Nanobody mutations at a helix and strand site on Blastocystis NDUFA2

An arginine on a helix, able to offer both a charged tip and a long stem for packing, marks the site studied on subunit NDUFA2 from Blastocystis. The target sequence may represent one domain of the protein, and the binder was a nanobody.

Target: MAWRYKLGKCLQEVRFLYCESSAGSKGVRDFIEKQYYSLKAMNPILPIIVRECDGTRAKVLARYDYNNMRELDLEDMTDKEVENCMKRLVEIGEVMPKCPTAIPRPESVV

Starting nanobody: EVQLVESGGGVVQPGGSLRLSCVASRITLKNYIIAWYRQTPGNQRDWLATIWEAGLTDYADSVKGRFTVSRDNAKNTVYLQMNSLRPEDTALYYCRDLNTPYWGQGTLVTVSS

Folding the sequences together gives this model.
């Protein structure tokens, strides 16, 4: 649970891309259905963008400080595997360089 | 486009060890998230291990404690060290950049007495 509160502390933006109907996007659809609203409630300032695009492979894009980006292909993953990917994206973000002038994250404003 | 090449497969007796290599020809692997998979005929590819940035690693339960993934940035190579090999580890092994859907040709590992 701790990583979920850190999502907005470590990332500047999260974007999910997936197909509404494909089997390959089922894990991402299930993850979003189960966890999107709790993640948004825990990270109210963090943009969590969900885009459905017919025929696309399932992906997540994580944006960090200095416009560092990580893109992961989530096609054919289960919702638990997608969750683990999100946990790891937060954990690598904890050790990334942070810009002092970046838009404040909820926990960094105090 | 990233091109990854697997190597180091071969024939080994049960209980033996092998080290597989995953080499990129056009990019520096230091900043890439690399996963190992294996496949037997007629089955889906099974995930085995992932190496993330900052030394983070994940392992499937079936190989935890026997396999180790590592990165050598000086050689631009990701390794899969496989110890205590069993006949059921016989498969075609792949490395993959998790950013892309690309699959290479793989490297064959055969564990037989």
């Amino acid at each position: 649970m701790a990583w979920r509160y850190k999502l907005g502390k470590c990332l500047q933006e999260v974007r999910f891309l997936y197909c509404e109907s494909s089997a390959g996007s089922k894990g991402v659809r299930d993850f979003i259905e189960k966890q999107y609203y709790s993640l948004k409630a825990m990270n109210p300032i963090l943009p969590i963008i969900v885009r459905e695009c017919d025929g696309t492979r399932a992906k997540v894009l994580a944006r960090y400080d200095y416009n560092n980006m990580r893109e992961l292909d989530l096609e054919d993953m289960t919702d638990k595997e997608v969750e683990n990917c999100m946990k790891r994206l937060v954990e690598i973000g904890e050790v990334m360089p942070k810009c002092p002038t970046a838009i404040p994250r909820p926990e960094s404003v105090v | 486009e990233v091109q990854l090449v697997e190597s180091g497969g071969g024939v080994v007796q049960p209980g033996g060890s092998l080290r597989l290599s995953c080499v990129a020809s056009r990019i520096t692997l230091k900043n890439y998230i690399i996963a190992w998979y294996r496949q037997t005929p007629g089955n889906q590819r099974d995930w085995l291990a992932t190496i993330w940035e900052a030394g983070l690693t994940d392992y499937a339960d079936s190989v935890k404690g026997r396999f180790t993934v590592s990165r050598d940035n000086a050689k631009n190579t990701v390794y899969l060290q496989m110890n205590s090999l069993r006949p059921e580890d016989t498969a075609l092994y792949y490395c993959r950049d998790l950013n892309t859907p690309y699959w290479g040709q793989g490297t064959l590992v055969t564990v037989s007495s």

All structures were computed rather than measured, so every effect on binding should be read as a prediction. Residues were numbered sequentially along each chain, not by an antibody scheme.

That arginine, R88, shared its helical surface with E81, N84, C85, E91, I92 and V95. Beside it ran a strand from R70 to D73, with R57, E75 and M77 in nearby loops. The nanobody's CDR2 mainly faced the helix, and its CDR3 faced the strand and loops. Each candidate was compared with the reference, the best design up to that point.

(1) E53D in CDR2 was predicted to diminish binding. E53 had formed a salt bridge with target R70 and packed against R70 and I92, whereas the mutant could not be placed reliably. Aspartate keeps the charge but is one carbon shorter, so reach probably mattered.

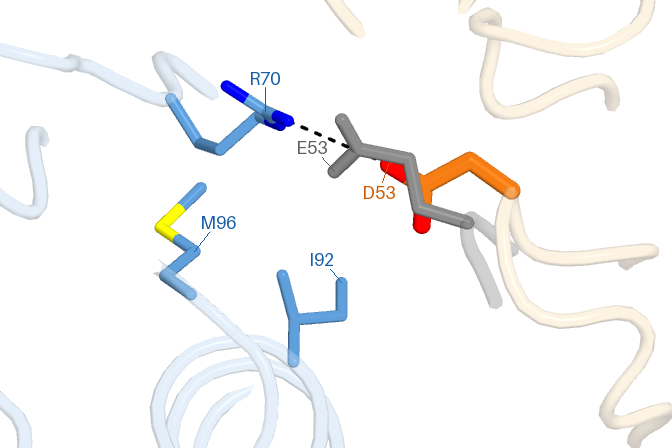
E53D near target R70, I92 and M96, with the old side chain gray, the new one orange and target residues blue. Here and below, any dashes link polar atoms that lie close in one sampled model; the text goes by what most predictions agree on, which may be fewer bonds.

(2) P101G in CDR3 gave a predicted gain and became the reference. Proline had rested against target R57, while glycine only grazed R57 and D73. Elsewhere, binder R96 and N99 gained hydrogen bonds to the backbone of target E75 and E71, respectively. Removing the rigid ring may have let the loop settle along the strand.

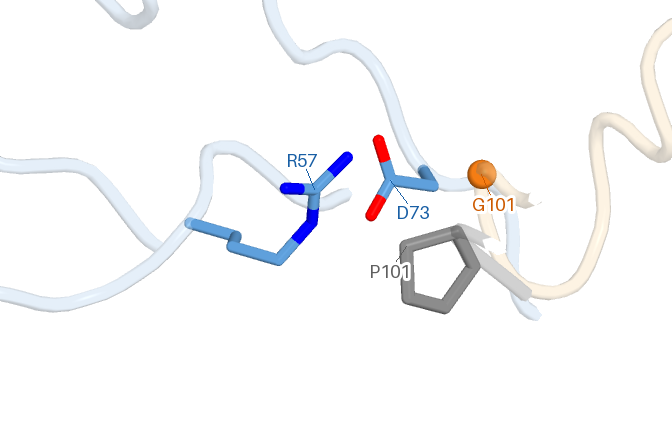
P101G beside target R57 and D73.

(3) The candidate with D58R in CDR2 and L98F in CDR3 was a far poorer predicted binder. D58 had made a hydrogen bond to target N84 and a salt bridge with R88, and L98 had lain against M77 while pairing its backbone with D73. No dependable complex emerged. Positive charge facing R88 and added bulk at 98 were both plausible causes.

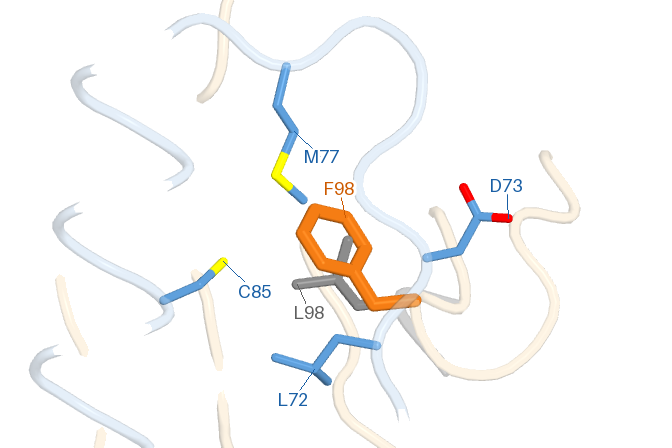
L98F overlaid on the earlier pose, with target L72, D73, M77 and C85.

(4) L56N in CDR2, with L98V and T100S in CDR3, produced a large predicted loss. L56 had only brushed target R88 and E91, and T100 had scarcely met D73, while L98 held the contacts with D73 and M77. The candidate's position on the target was uncertain, and the old contacts did not reveal which mutation was responsible.

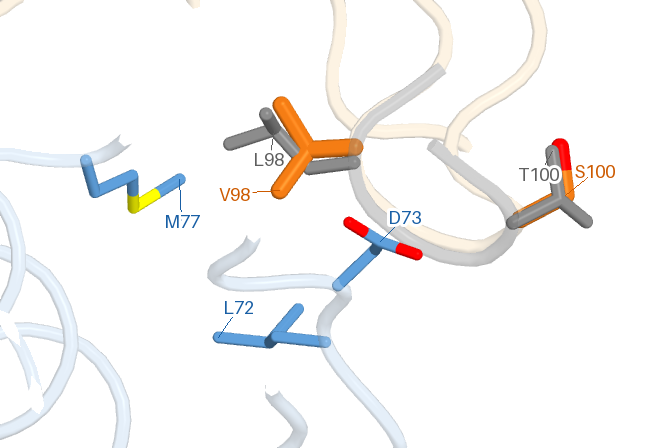
L98V and T100S near target L72, D73 and M77.

(5) With W52Y and E53W in CDR2 and L98K in CDR3, the nanobody was predicted to bind much more weakly. W52 had covered target L72, C85, R88 and I92. This candidate shrank that ring, removed the acid paired with R70 and put a charge where leucine had met M77. Any of these might explain why no convincing arrangement was found.

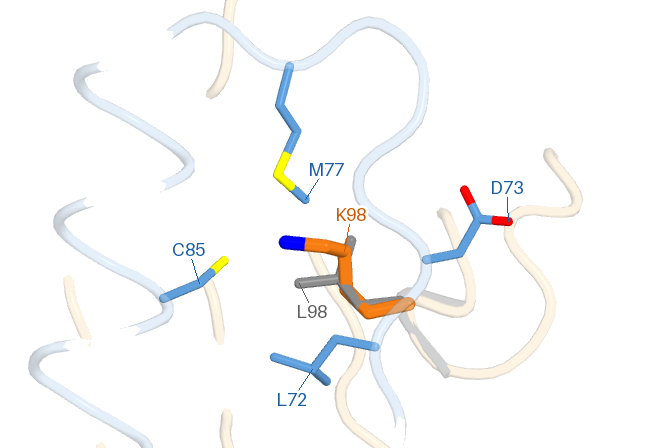
L98K superimposed on the earlier pose, among target L72, D73, M77 and C85.

(6) A54L in CDR2 and L98V in CDR3 were together predicted to boost binding, and both entered the reference. Alanine had made no lasting contact, but leucine reached the nonpolar target residues I92 and V95. Valine kept the backbone bond to D73 and packed on L72 instead of M77, while binder R96 gained a hydrogen bond to the D73 backbone. The added hydrophobic coverage probably helped, although neither mutation was tested alone. Valine at 98, also present in candidate 4, was evidently acceptable in this setting.

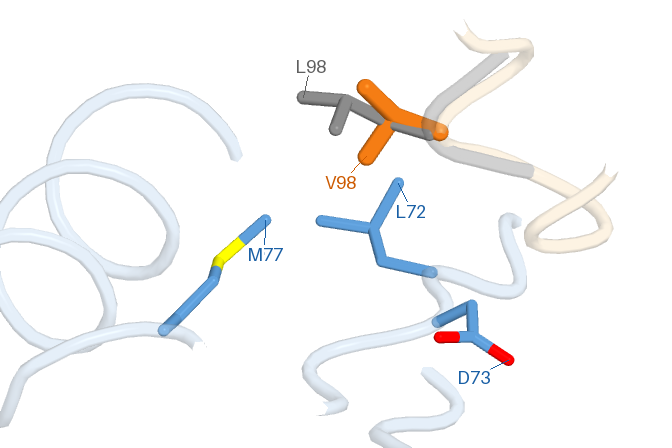
L98V beside target L72, D73 and M77.

(7) Combining T50D, W52N and E53P in CDR2 gave a far poorer predicted binder. T50 had no persistent contact, but W52 had lain across target L72, C85 and R88, and E53 had engaged R70 and I92. The modelled binding mode was unreliable, perhaps because ring packing and a salt bridge were removed while proline constrained the loop.

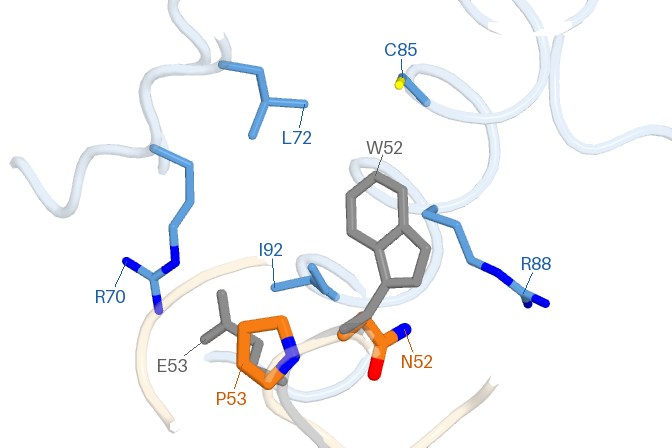
W52N and E53P placed on the earlier pose, with target R70, L72, C85, R88 and I92.

(8) N99E in CDR3 was predicted to diminish binding sharply. Asparagine had hydrogen-bonded to the backbone of target E71, and the mutant had no well-defined placement. Glutamate lacks the amide's hydrogen bond donor and brings negative charge toward E71 and D73, either of which could have been costly.

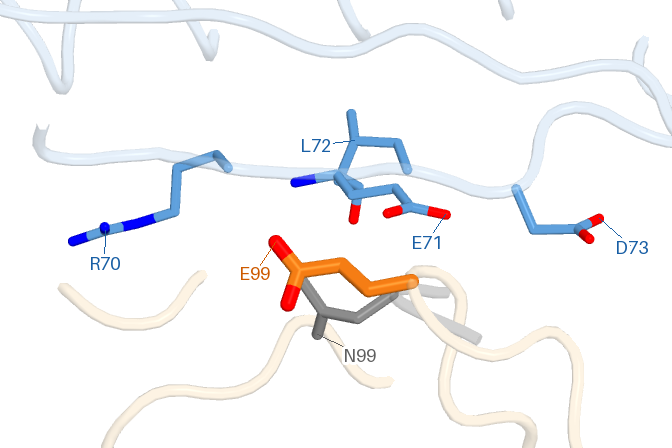
N99E overlaid on the earlier pose, beside target R70, E71, L72 and D73.

(9) W52N alone led to a large predicted loss. The tryptophan had spanned target L72, C85 and R88, linking strand and helix, and without it no trustworthy complex was obtained. In this background, a small polar side chain apparently left too much of that surface uncovered.

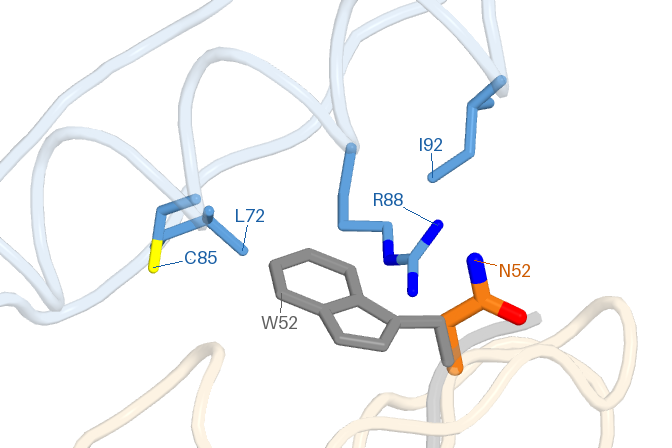
W52N superimposed on the earlier pose, facing target L72, C85, R88 and I92.

(10) The candidate carrying E53G, D58L and V98R was predicted to bind far more weakly. It gave up the acids that had paired with target R70 and R88, along with the side chain bonded to N84, and set a long, charged residue where valine had met L72. Its orientation remained unresolved, and these likely costs could not be separated.

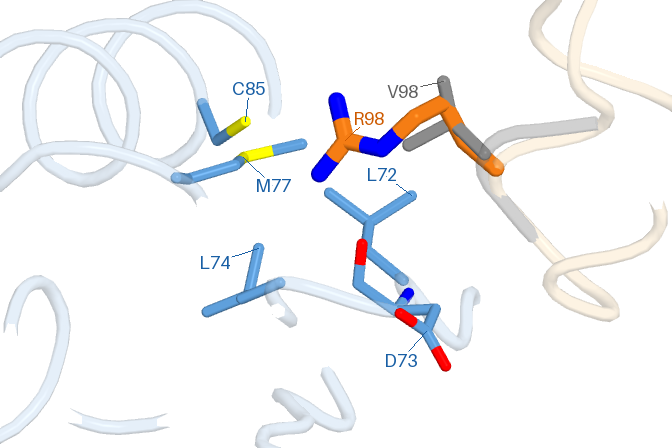
V98R placed on the earlier pose, near target L72, D73, L74, M77 and C85.

(11) L56K made a poorer predicted binder. Like leucine, lysine packed against target R88, and it added a salt bridge with E91, but it also brought positive charge close to R88. Binder Y37 gained a hydrogen bond to target E81, while hydrogen bonds from binder T57 to R88, D58 to N84 and R96 to the D73 backbone disappeared. Repulsion and these losses seemingly outweighed the new contacts.

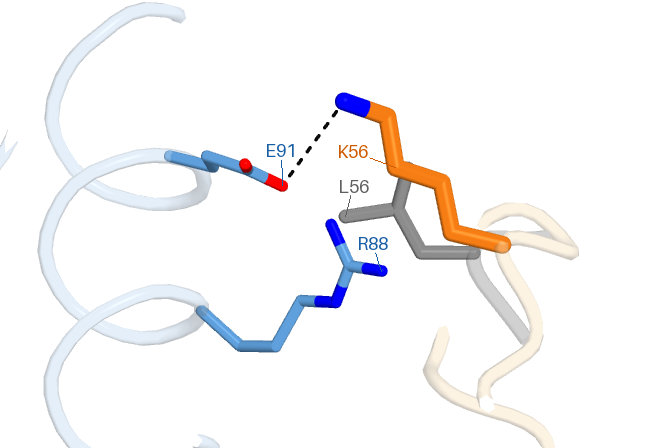
L56K beside target R88 and E91.

(12) I33M in CDR1, together with W52N and L56K, gave a large predicted gain, and all three passed into the reference. Isoleucine had hardly reached target L72, whereas methionine packed on L72 and R88. N52 gave up tryptophan's contacts with L72 and C85, but hydrogen-bonded to E91 and the R88 backbone and packed on R88 and I92. Position 56 moved its packing from R88 to E91, without the close approach of like charges seen in candidate 11.

Binder Y37 gained a hydrogen bond to target E81. Binder E53 lost its packing on R70, T57 its backbone bond to R88, and D58 its salt bridge with R88. Since W52N and L56K had each been unfavorable alone, the benefit depended on the combination. Methionine may have filled space vacated by tryptophan, freeing asparagine to bond with the helix.

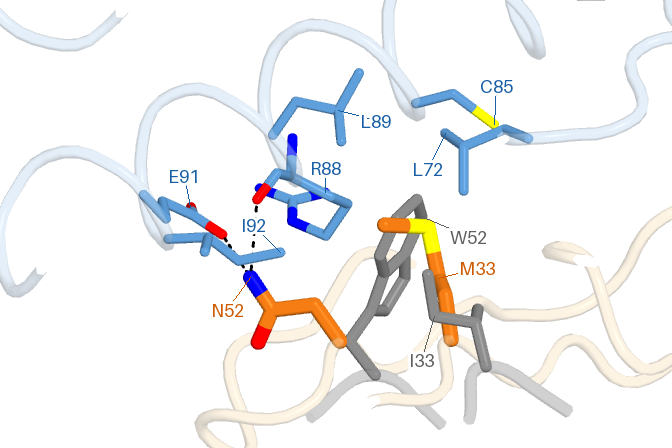
W52N and I33M among target L72, C85, R88, L89, E91 and I92.

(13) T57Y and D58E in CDR2, with G101R in CDR3, were predicted to diminish binding greatly. Binder T57 had lightly touched target R88, D58 had bonded to N84, and G101 had skirted target R57 and D73. No credible complex was modelled. All three side chains grew, so crowding was possible, as was repulsion between the new arginine and target R57.

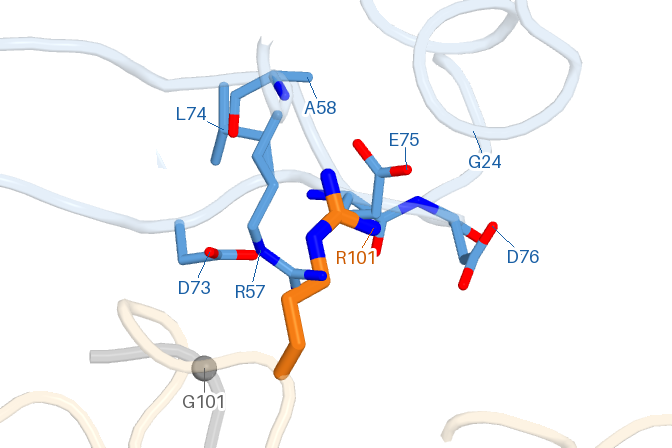
G101R overlaid on the earlier pose, near target R57, D73, E75 and D76.

(14) A far poorer predicted binder resulted from I34M, N52F and K56N. I34 in CDR1 had no regular contact, N52 had bonded to target R88 and E91, and K56 had lain against E91. The candidate could not be positioned with confidence. Phenylalanine cannot make asparagine's side-chain hydrogen bonds and might have competed with binder M33 for space, but its effect was not isolated.

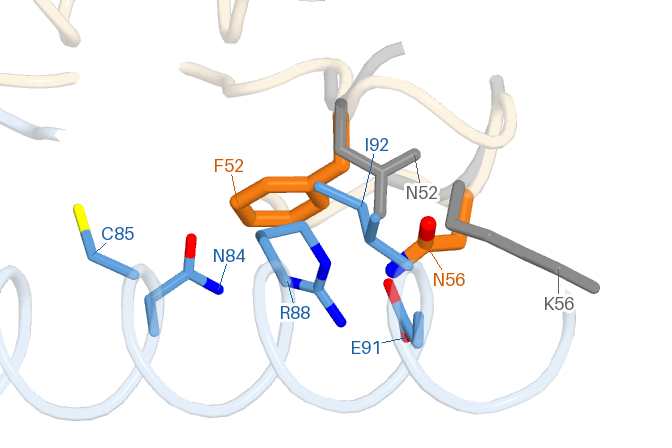
N52F and K56N superimposed on the earlier pose, with target N84, C85, R88, E91 and I92.

(15) Pairing E53D with G101R brought a large predicted loss, with no reliable binding mode. The shorter acid may have strained the contacts with target R70 and I92, consistent with candidate 1. Arginine again replaced a glycine lying beside target R57 and could have added to the cost.

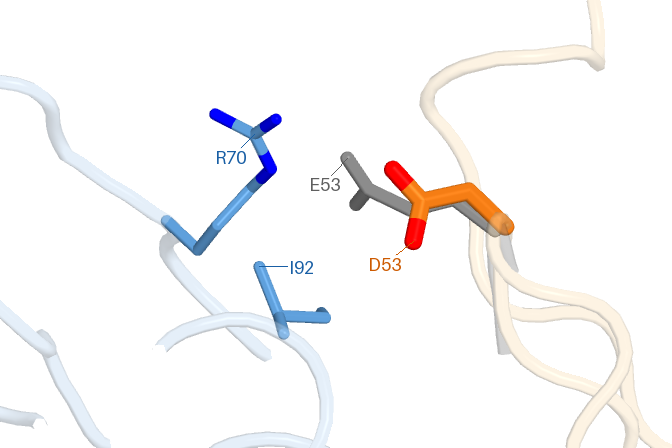
E53D placed on the earlier pose, beside target R70 and I92.

(16) With M33W, L54F and R96H, the nanobody was predicted to bind much more weakly. M33 had fitted against target L72 and R88, and L54 against I92 and V95. Despite lying near target R57, binder R96 had formed a salt bridge with D73 and bonded to the backbone of D73 and E75. The complex was poorly defined, possibly because the larger rings crowded the helix or because histidine lacked arginine's reach and charge.

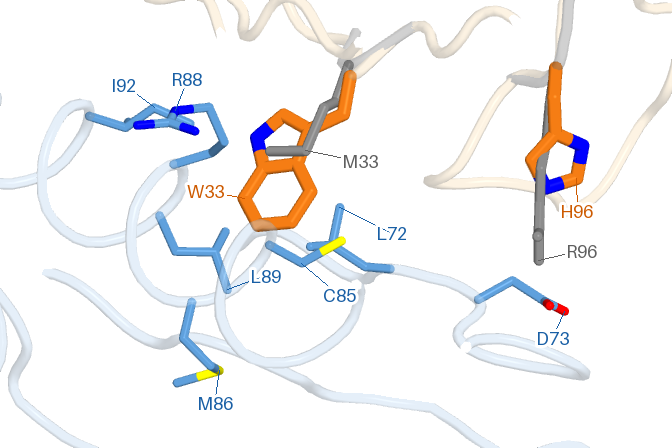
M33W and R96H overlaid on the earlier pose, with target L72, D73, C85, R88 and I92.

Candidate 12 was the best design overall. It carried I33M, W52N, A54L, L56K, L98V and P101G, had a confidently modelled interface, and was a far better predicted binder than the starting nanobody.

Final nanobody: EVQLVESGGGVVQPGGSLRLSCVASRITLKNYMIAWYRQTPGNQRDWLATINELGKTDYADSVKGRFTVSRDNAKNTVYLQMNSLRPEDTALYYCRDVNTGYWGQGTLVTVSS

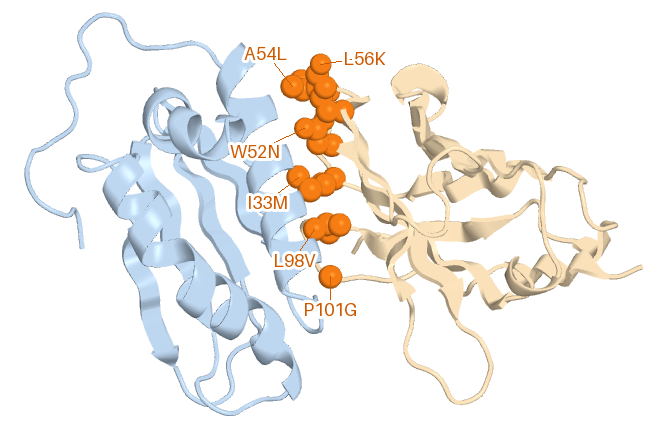
The final complex, with the target pale blue, the binder pale orange and side chains that differ from the start as orange spheres.

Along the target's strand, the predictions favored a full-length glutamate at binder position 53 for R70, an arginine at 96 for D73 and the adjoining backbone, and a neutral amide at 99 for the E71 backbone. A compact hydrophobic residue at 98 met L72 while pairing its backbone with D73, and glycine was preferred to proline at 101.

On the helix, the predictions favored a flexible nonpolar side chain at 33 spanning R88 and the strand's L72, together with asparagine at 52 and lysine at 56, both engaging E91. Leucine at 54 covered I92 and V95, while binder D58 and Y37 hydrogen-bonded to N84 and E81. The modelled results argued against shortening 53, placing an acid at 99, or introducing W52N or L56K alone. Bulky or positive replacements at 98 and arginine at 101 also accompanied predicted losses, although they were tested only alongside other mutations.